Engineer: The target is the tail terminator from Mementomorivirus.

Target sequence: MTTRPITLEHADLGRLVSTLVVIDGVEAVPVNAYTIRPLADLNAEGWAEPSDAPEPEADGVRYPDVDVTLTGIDSHPFAIIKAVSDGLRAAGVGARERDEFRDEALGGDYDNVIQTAMRWVNVS

Starting minibinder: SLSELLDEPVVAQAFFSGGRIIFMIITKSGFIYKAPMSPEMYKELKEYYEEEKGKPAKSPSDLMFFLLEMWRDEFEDKGLDFDEVMKSLRELLQ

Predicted starting complex, target first:
Amino acid sequence: MTTRPITLEHADLGRLVSTLVVIDGVEAVPVNAYTIRPLADLNAEGWAEPSDAPEPEADGVRYPDVDVTLTGIDSHPFAIIKAVSDGLRAAGVGARERDEFRDEALGGDYDNVIQTAMRWVNVS
Amino acid sequence: SLSELLDEPVVAQAFFSGGRIIFMIITKSGFIYKAPMSPEMYKELKEYYEEEKGKPAKSPSDLMFFLLEMWRDEFEDKGLDFDEVMKSLRELLQ
């Protein structure tokens, strides 16, 4: 079965993170438990994949006022991800941004977890 | 209590897609929880589970429930009743 992850964005309605599937030769996206909608219909309603243009990398830390202490935490990558996510949450960073952090951190190896944490918050 | 507290999961699975492992939860309202992870992170999750439980996971479902429990607060911040979500997921899987 051919599937791939897909993120769709809508200027007014937000973000849909799902899976692109092919049903009877038609690309479709599950949008809830009962409904799989053709991608073409979602596009017509204003949902689109994000631009492929590279994002400029910011110099410095994305949330420099968020302090996360990793000293004394077990070195398990999931404990690190949780600690950073908890720090972002305590500072009022929304669920959308916390999901972005988690997806970025989970996308590579252990070094990626550390590097992602250091890009997002002030680590000590 | 919010109406989101009645939003039951109806699809819960783990599968390989695009060289990644995806835990996917789709609910009646279209709230989609997805935790795509690299093979390296999936291996780390399995090892973490074994350290915490003292035995290997029997299925990807064991890993999914373990991961979801770690992130209970994230579900509750999205307005979901975590205990109800977990109950519904257990019913869907067995």

All structures and binding outcomes here are computed predictions, not laboratory measurements.

The first variant changes binder Val10 to Trp, Met24 to Leu and Tyr48 to Ser. What happens?

Analyst: Val10 grazes target Tyr34, Met24 has no consistent contact, and Tyr48 rests against target His76 and Phe78. Predicted binding is reduced, so the starting design remains the current lead. The variant cannot be placed reliably on the target, and no single mutation can be blamed.

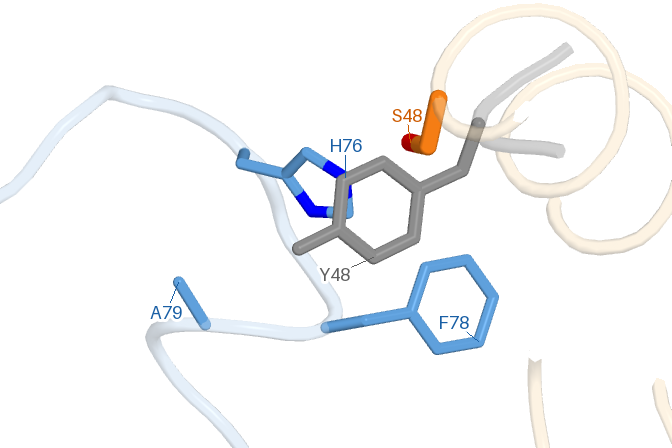
Binder Tyr48 to Ser beside target His76, Phe78 and Ala79, with the old side chain gray, the new one orange and target residues blue. These views use one predicted model apiece and draw its polar contacts as dashes; the text counts only contacts that most of the models share.

Engineer: What about binder Trp71 to Phe?

Analyst: This loop tryptophan lies against target Arg102. The mutation is predicted to be harmless, but is not kept. The binder shifts and Phe71 meets target Ile81 and Lys82, so the smaller ring may trade one contact surface for a comparable one.

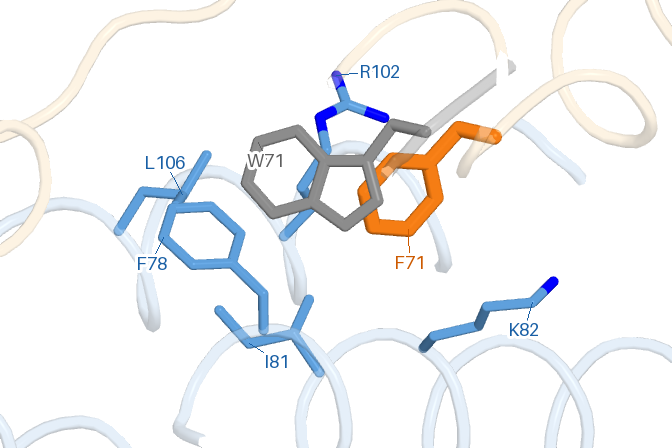
Binder Trp71 to Phe among target Ile81, Lys82 and Arg102.

Engineer: And binder Lys28 to Asn with Tyr48 to Glu?

Analyst: Loop residue Lys28 has no regular partner, while Tyr48, in helix 2, touches target His76 and Phe78. Predicted binding is essentially unchanged, and the current lead stays. Asn28 remains unengaged, and Glu48 keeps only the histidine contact. As the pose adjusts, binder Trp71 gains target Ile81 and binder Asp73 loses its packing against target Arg89. The ring at position 48 appears dispensable.

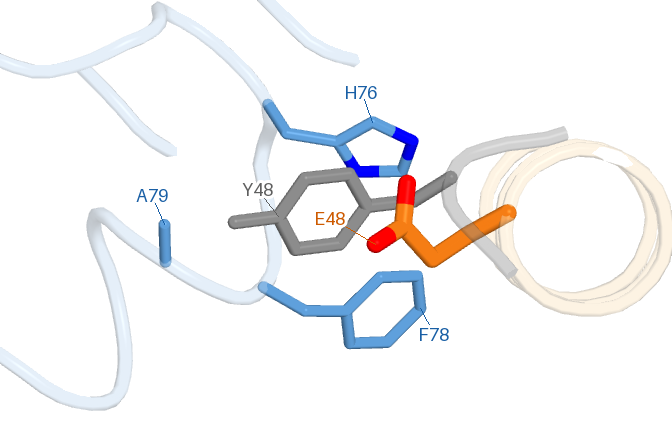
Binder Tyr48 to Glu beside target His76, Phe78 and Ala79.

Engineer: How do binder Lys28 to Arg, Ile32 to Lys and Glu40 to Ser fare?

Analyst: Lys28 has no lasting contact, Ile32 in strand 3 meets target Leu16, and Glu40 in helix 2 meets target Asp109. The set is predicted to be harmless and is not adopted. In a shifted pose, Arg28 stays free, Lys32 brushes target Ala44, and Ser40 still reaches Asp109. None of the replaced side chains seems essential.

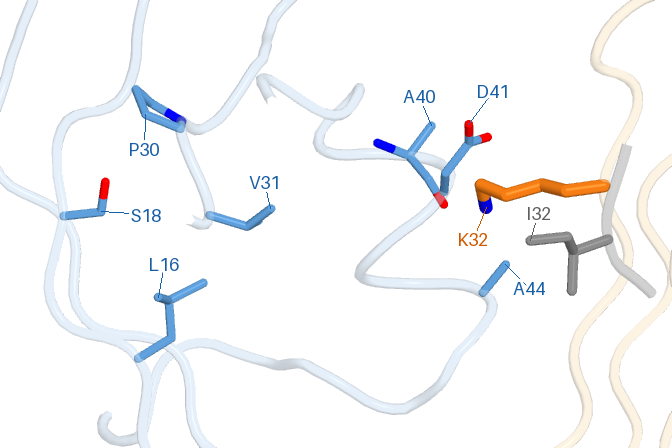
Binder Ile32 to Lys near target Leu16, Ser18 and Ala44.

Engineer: What follows from binder Ile26 to Thr and Leu45 to Arg?

Analyst: Ile26 in strand 2 contacts target Asn32, and Leu45 in helix 2 contacts target Phe78. The variant scores below the current lead and is dropped. Its placement is uncertain. Putting a charge where leucine covers an aromatic ring could be costly, though the threonine may contribute too.

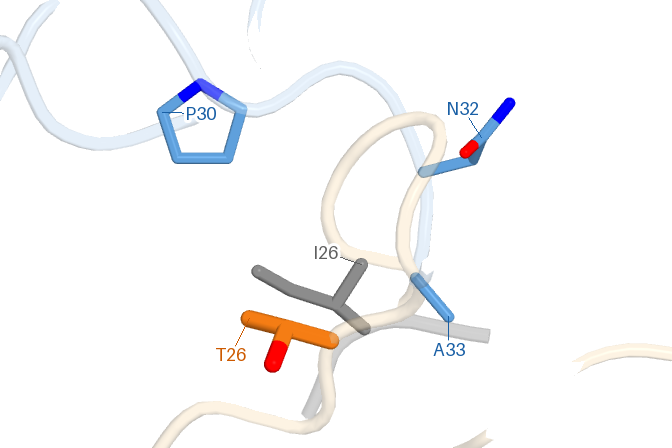
Binder Ile26 to Thr, overlaid on the earlier pose, near target Pro30, Asn32 and Ala33.

Engineer: What does binder Ala35 to Val do?

Analyst: Ala35, in strand 3, makes no consistent target contact. Predicted binding is greatly improved, and this variant becomes the current lead. Val35 reaches target Arg102, and the pose shifts so that binder Trp71 gains target Ile81 and Leu106. Valine suits a strand, and its extra methyl groups probably fill space beside the hydrocarbon part of the arginine.

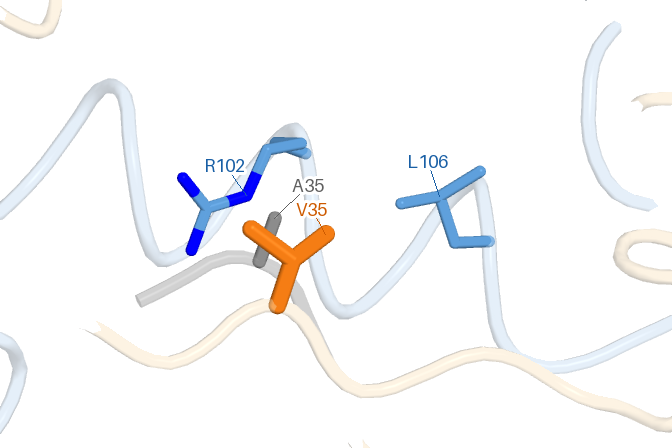
Binder Ala35 to Val with target Arg102 and Leu106.

Engineer: What about binder Met41 to Gly, Tyr48 to Phe and Asp73 to Trp?

Analyst: Met41, in helix 2, nestles among target Pro77, Leu106, Asp109 and Val113. Tyr48 touches target His76 and Phe78, and Asp73 in helix 4 skims target Arg89. The variant scores far below the current lead and is discarded. No dependable complex emerges. Glycine would empty a largely hydrophobic pocket and loosen the helix, making it a plausible but unisolated cause.

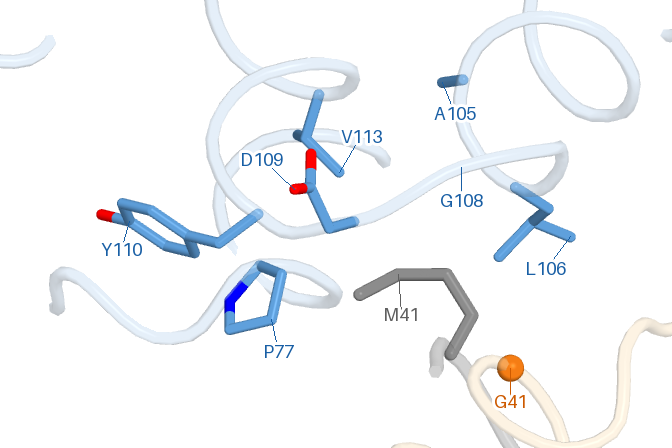
Binder Met41 to Gly, overlaid on the earlier pose, among target Pro77, Leu106, Asp109 and Val113.

Engineer: And binder Phe31 to Trp?

Analyst: Phe31, in strand 3, has no steady partner on the target. The mutation is predicted to be harmful and is not kept. Trp31 finds no partner either, although the binder moves and its Tyr33 gains a hydrogen bond to target Arg102. The contacts do not explain the decline.

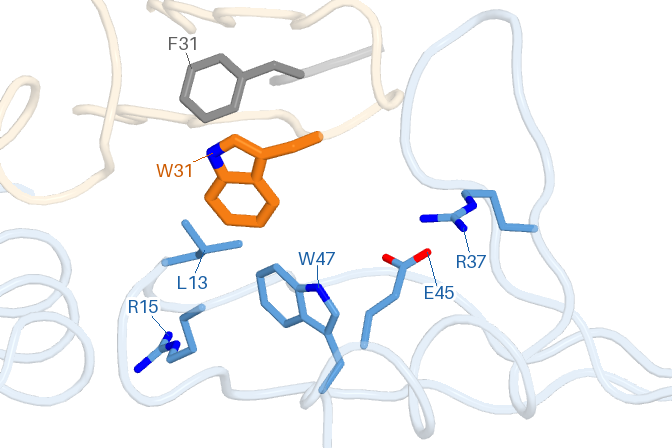
Binder Phe31 to Trp with target Leu13, Arg15, Arg37, Glu45 and Trp47.

Engineer: How about binder Phe31 to Val with Glu51 to Ile?

Analyst: Phe31 is unengaged, while Glu51 in helix 2 touches and hydrogen-bonds to target His76. Predicted binding is improved, and both mutations enter the current lead. Val31 has no consistent contact and Ile51 only brushes His76. In the shifted pose, however, binder Glu44 hydrogen-bonds to that histidine and leans on target Phe78, while binder Glu74 leaves the like charge of target Asp99. That rearrangement may explain the gain, but neither mutation can be credited alone.

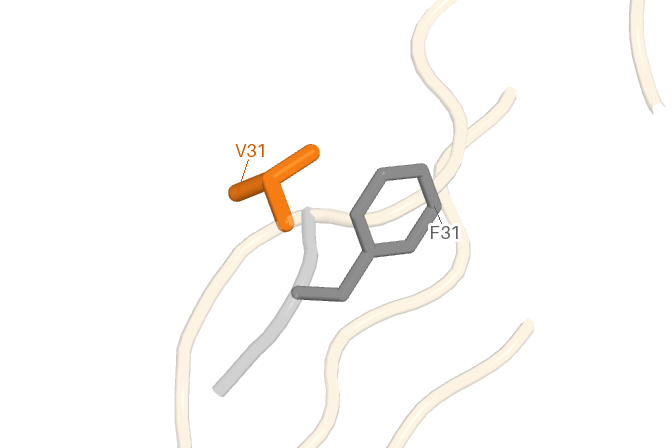
Binder Phe31 to Val, with no target residue near enough to draw.

Engineer: What happens with binder Met37 to Gly, Met41 to Gln and Leu67 to Lys?

Analyst: Met37 in strand 3 covers target Phe78 and Leu106. Met41 touches both, plus target Pro77 and Val113, and Leu67 in helix 3 grazes Phe78. Predicted binding is sharply reduced, so the current lead stands. The variant has no trustworthy placement. All three mutations withdraw nonpolar surface from the same hydrophobic patch, which is the likely cost.

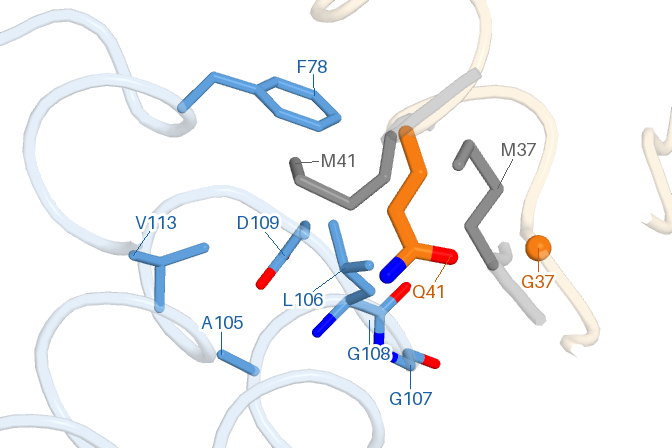
Binder Met41 to Gln and Met37 to Gly, overlaid on the earlier pose, near target Phe78, Leu106 and Val113.

Engineer: And binder Ser38 to Pro with Leu67 to Arg?

Analyst: Loop residue Ser38 lies along target Gly107 and Gly108 and hydrogen-bonds to the target backbone at Leu106 and Gly108, partly through its own backbone. Leu67 just reaches target Phe78. The pair is predicted to be very harmful and is dropped. The binding arrangement becomes uncertain. Proline lacks both the hydroxyl and the backbone NH, so it probably breaks those bonds, though arginine near the hydrophobic patch may also hurt.

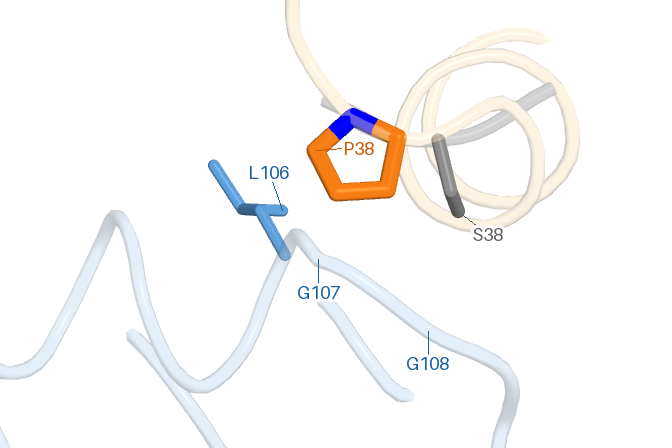
Binder Ser38 to Pro, overlaid on the earlier pose, beside target Leu106, Gly107 and Gly108.

Engineer: What of binder Glu44 to Thr, Asp73 to Gln and Asp77 to Glu?

Analyst: Glu44, in helix 2, hydrogen-bonds to target His76 and touches target Pro77 and Phe78. In helix 4, Asp73 forms a salt bridge with target Arg89, and Asp77 with target Arg89 and Arg98. The variant scores below the current lead, which stays. Thr44 and Gln73 retain packing but lose the hydrogen bonds and the salt bridge respectively, while Glu77 keeps its bridges. With the pose shifted, binder Glu74 pairs with Arg89 but nears the negative target Asp99. The polar losses plausibly outweigh the gain.

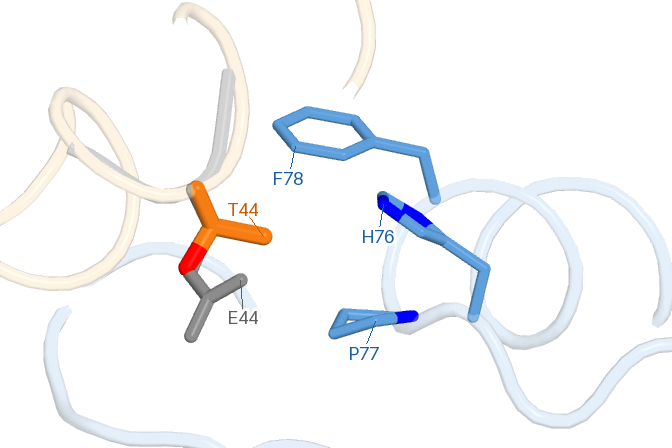
Binder Glu44 to Thr beside target His76, Pro77 and Phe78.

Engineer: How do binder Lys34 to Arg, Ile51 to Arg and Glu74 to Asn fare?

Analyst: Lys34, in strand 3, makes a backbone hydrogen bond to target Arg102, and Ile51 skims target His76. Glu74, in helix 4, bridges to target Lys82 and Arg98 and hydrogen-bonds to target Ser85, but sits near target Asp86. The variant scores above the current lead and replaces it.

Arg34 keeps the backbone bond and adds target Pro5 and Thr19. Arg51 forms a salt bridge with target Asp74, and binder Asn74 hydrogen-bonds to target Arg98 and Asp99. The pose also shifts, bringing binder Ile22 to target Thr3, binder Met70 to Lys82, and binder Trp71 into a hydrogen bond with Ser85. A neutral amide may suit this surface of mixed charges, but either arginine could matter as much.

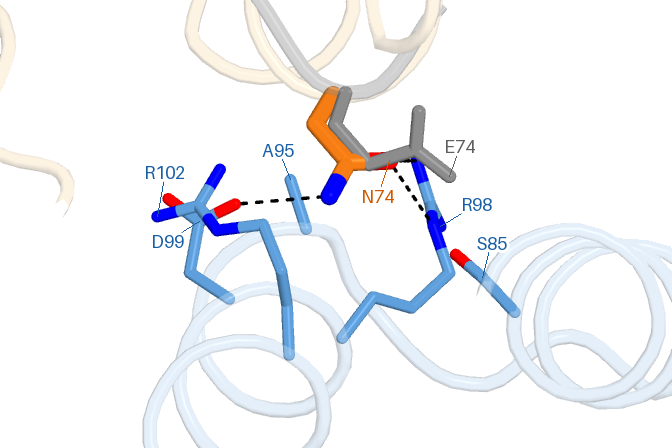
Binder Glu74 to Asn among target Ser85, Arg98, Asp99 and Arg102.

Engineer: What about binder Met70 to Asp and Lys78 to Arg?

Analyst: Met70, in helix 3, rests on target Phe78 and Lys82. Binder Lys78, in helix 4, touches target Ala95 and pairs with target Asp99. Predicted binding is greatly reduced, and neither mutation is kept. Arg78 preserves the lysine's contacts, whereas Asp70 has only a backbone hydrogen bond to Lys82. Among other changes in the shifted pose, binder Trp71 loses target Phe78 and Ser85, and binder Asp73 approaches the like-charged target Asp86. Lost hydrophobic cover at position 70 seems the likelier cause, though it is not isolated.

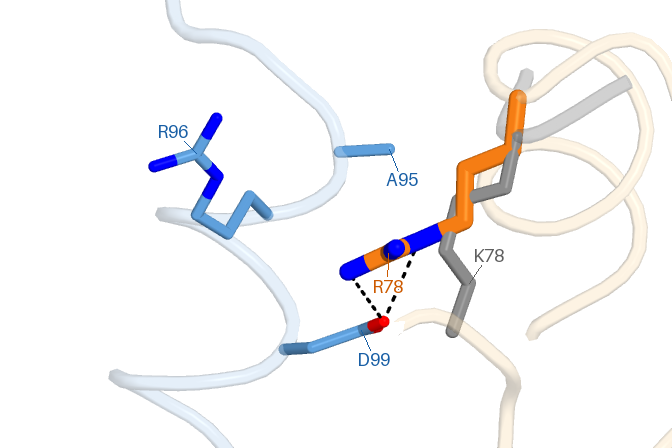
Binder Lys78 to Arg beside target Ala95, Arg96 and Asp99.

Engineer: And binder Asp77 to Leu?

Analyst: Asp77 forms salt bridges with target Arg89 and Arg98. The mutation is predicted to be harmful, so the aspartate stays. Leu77 makes no lasting contact, and binder Lys78 loses target Ala95 and Asp99. The negative charge probably helps hold this part of helix 4 against the target.

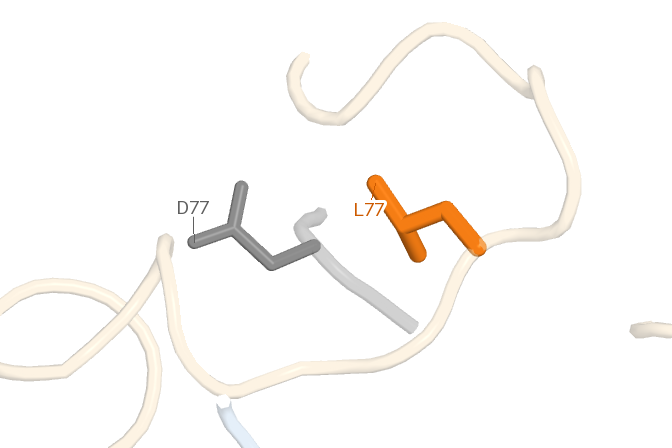
Binder Asp77 to Leu, with no target residue close enough to show.

Engineer: What happens with binder Arg20 to Tyr and Met41 to Arg?

Analyst: Arg20, in strand 2, lightly touches target Thr3 and Arg4, while Met41 sits among target Pro77, Leu106, Asp109 and Val113. The variant scores far below the current lead and is discarded. It cannot be positioned with confidence. Burying a charge in the methionine's pocket is a likely cause, consistent with the glycine and glutamine variants, though the tyrosine's effect is unknown.

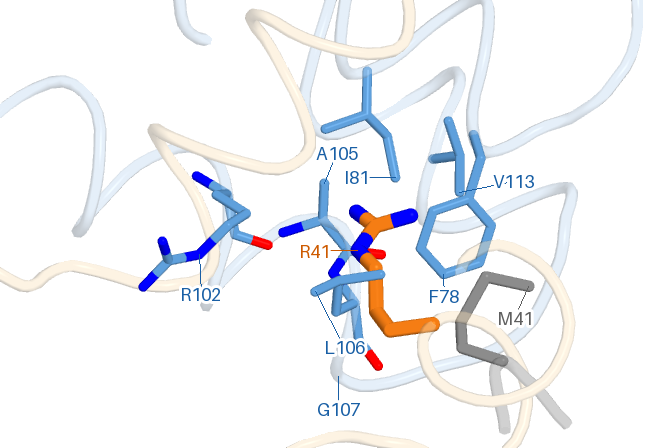
Binder Met41 to Arg, overlaid on the earlier pose, near target Phe78, Ile81, Leu106 and Val113.

Engineer: Which design is best overall?

Analyst: The binder carrying Phe31 to Val, Lys34 to Arg, Ala35 to Val, Glu51 to Arg and Glu74 to Asn. It scores far above the start, with a confidently predicted interface.

Final sequence: SLSELLDEPVVAQAFFSGGRIIFMIITKSGVIYRVPMSPEMYKELKEYYEREKGKPAKSPSDLMFFLLEMWRDNFEDKGLDFDEVMKSLRELLQ

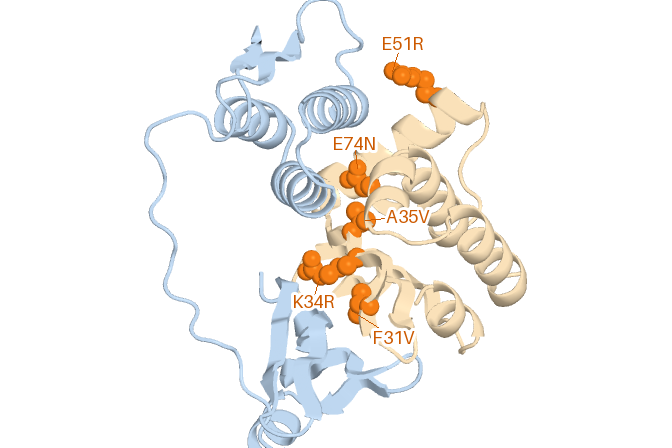
The whole final complex, with the target pale blue, the binder pale orange and side chains that differ from the start as orange spheres.

Engineer: What does this target want from a binder?

Analyst: The predictions favor hydrophobic cover over target Pro77, Phe78, Ile81, Leu106 and Val113, supplied by binder Met37, Met41, Leu45, Met70 and Trp71. Valine at binder position 35, against target Arg102, gives the clearest single gain.

Around that core, they favor matched polar groups: binder Ser38 bonding to the target backbone at Leu106 and Gly108, binder Glu44 bonding to target His76, and an acid at binder position 77 facing target Arg89 and Arg98. Binder Arg34, Arg51 and Asn74 are favored as a group. Binder positions 28, 32, 40 and 48 appear more tolerant, at least in the starting design, where phenylalanine also serves at 71.

The predictions disfavor tryptophan at binder position 31 and leucine at 77. On the evidence of combined mutations, they also argue against proline at 38, and against glycine, polar or charged replacements for the methionines and leucine that cover the hydrophobic patch, above all binder Met41.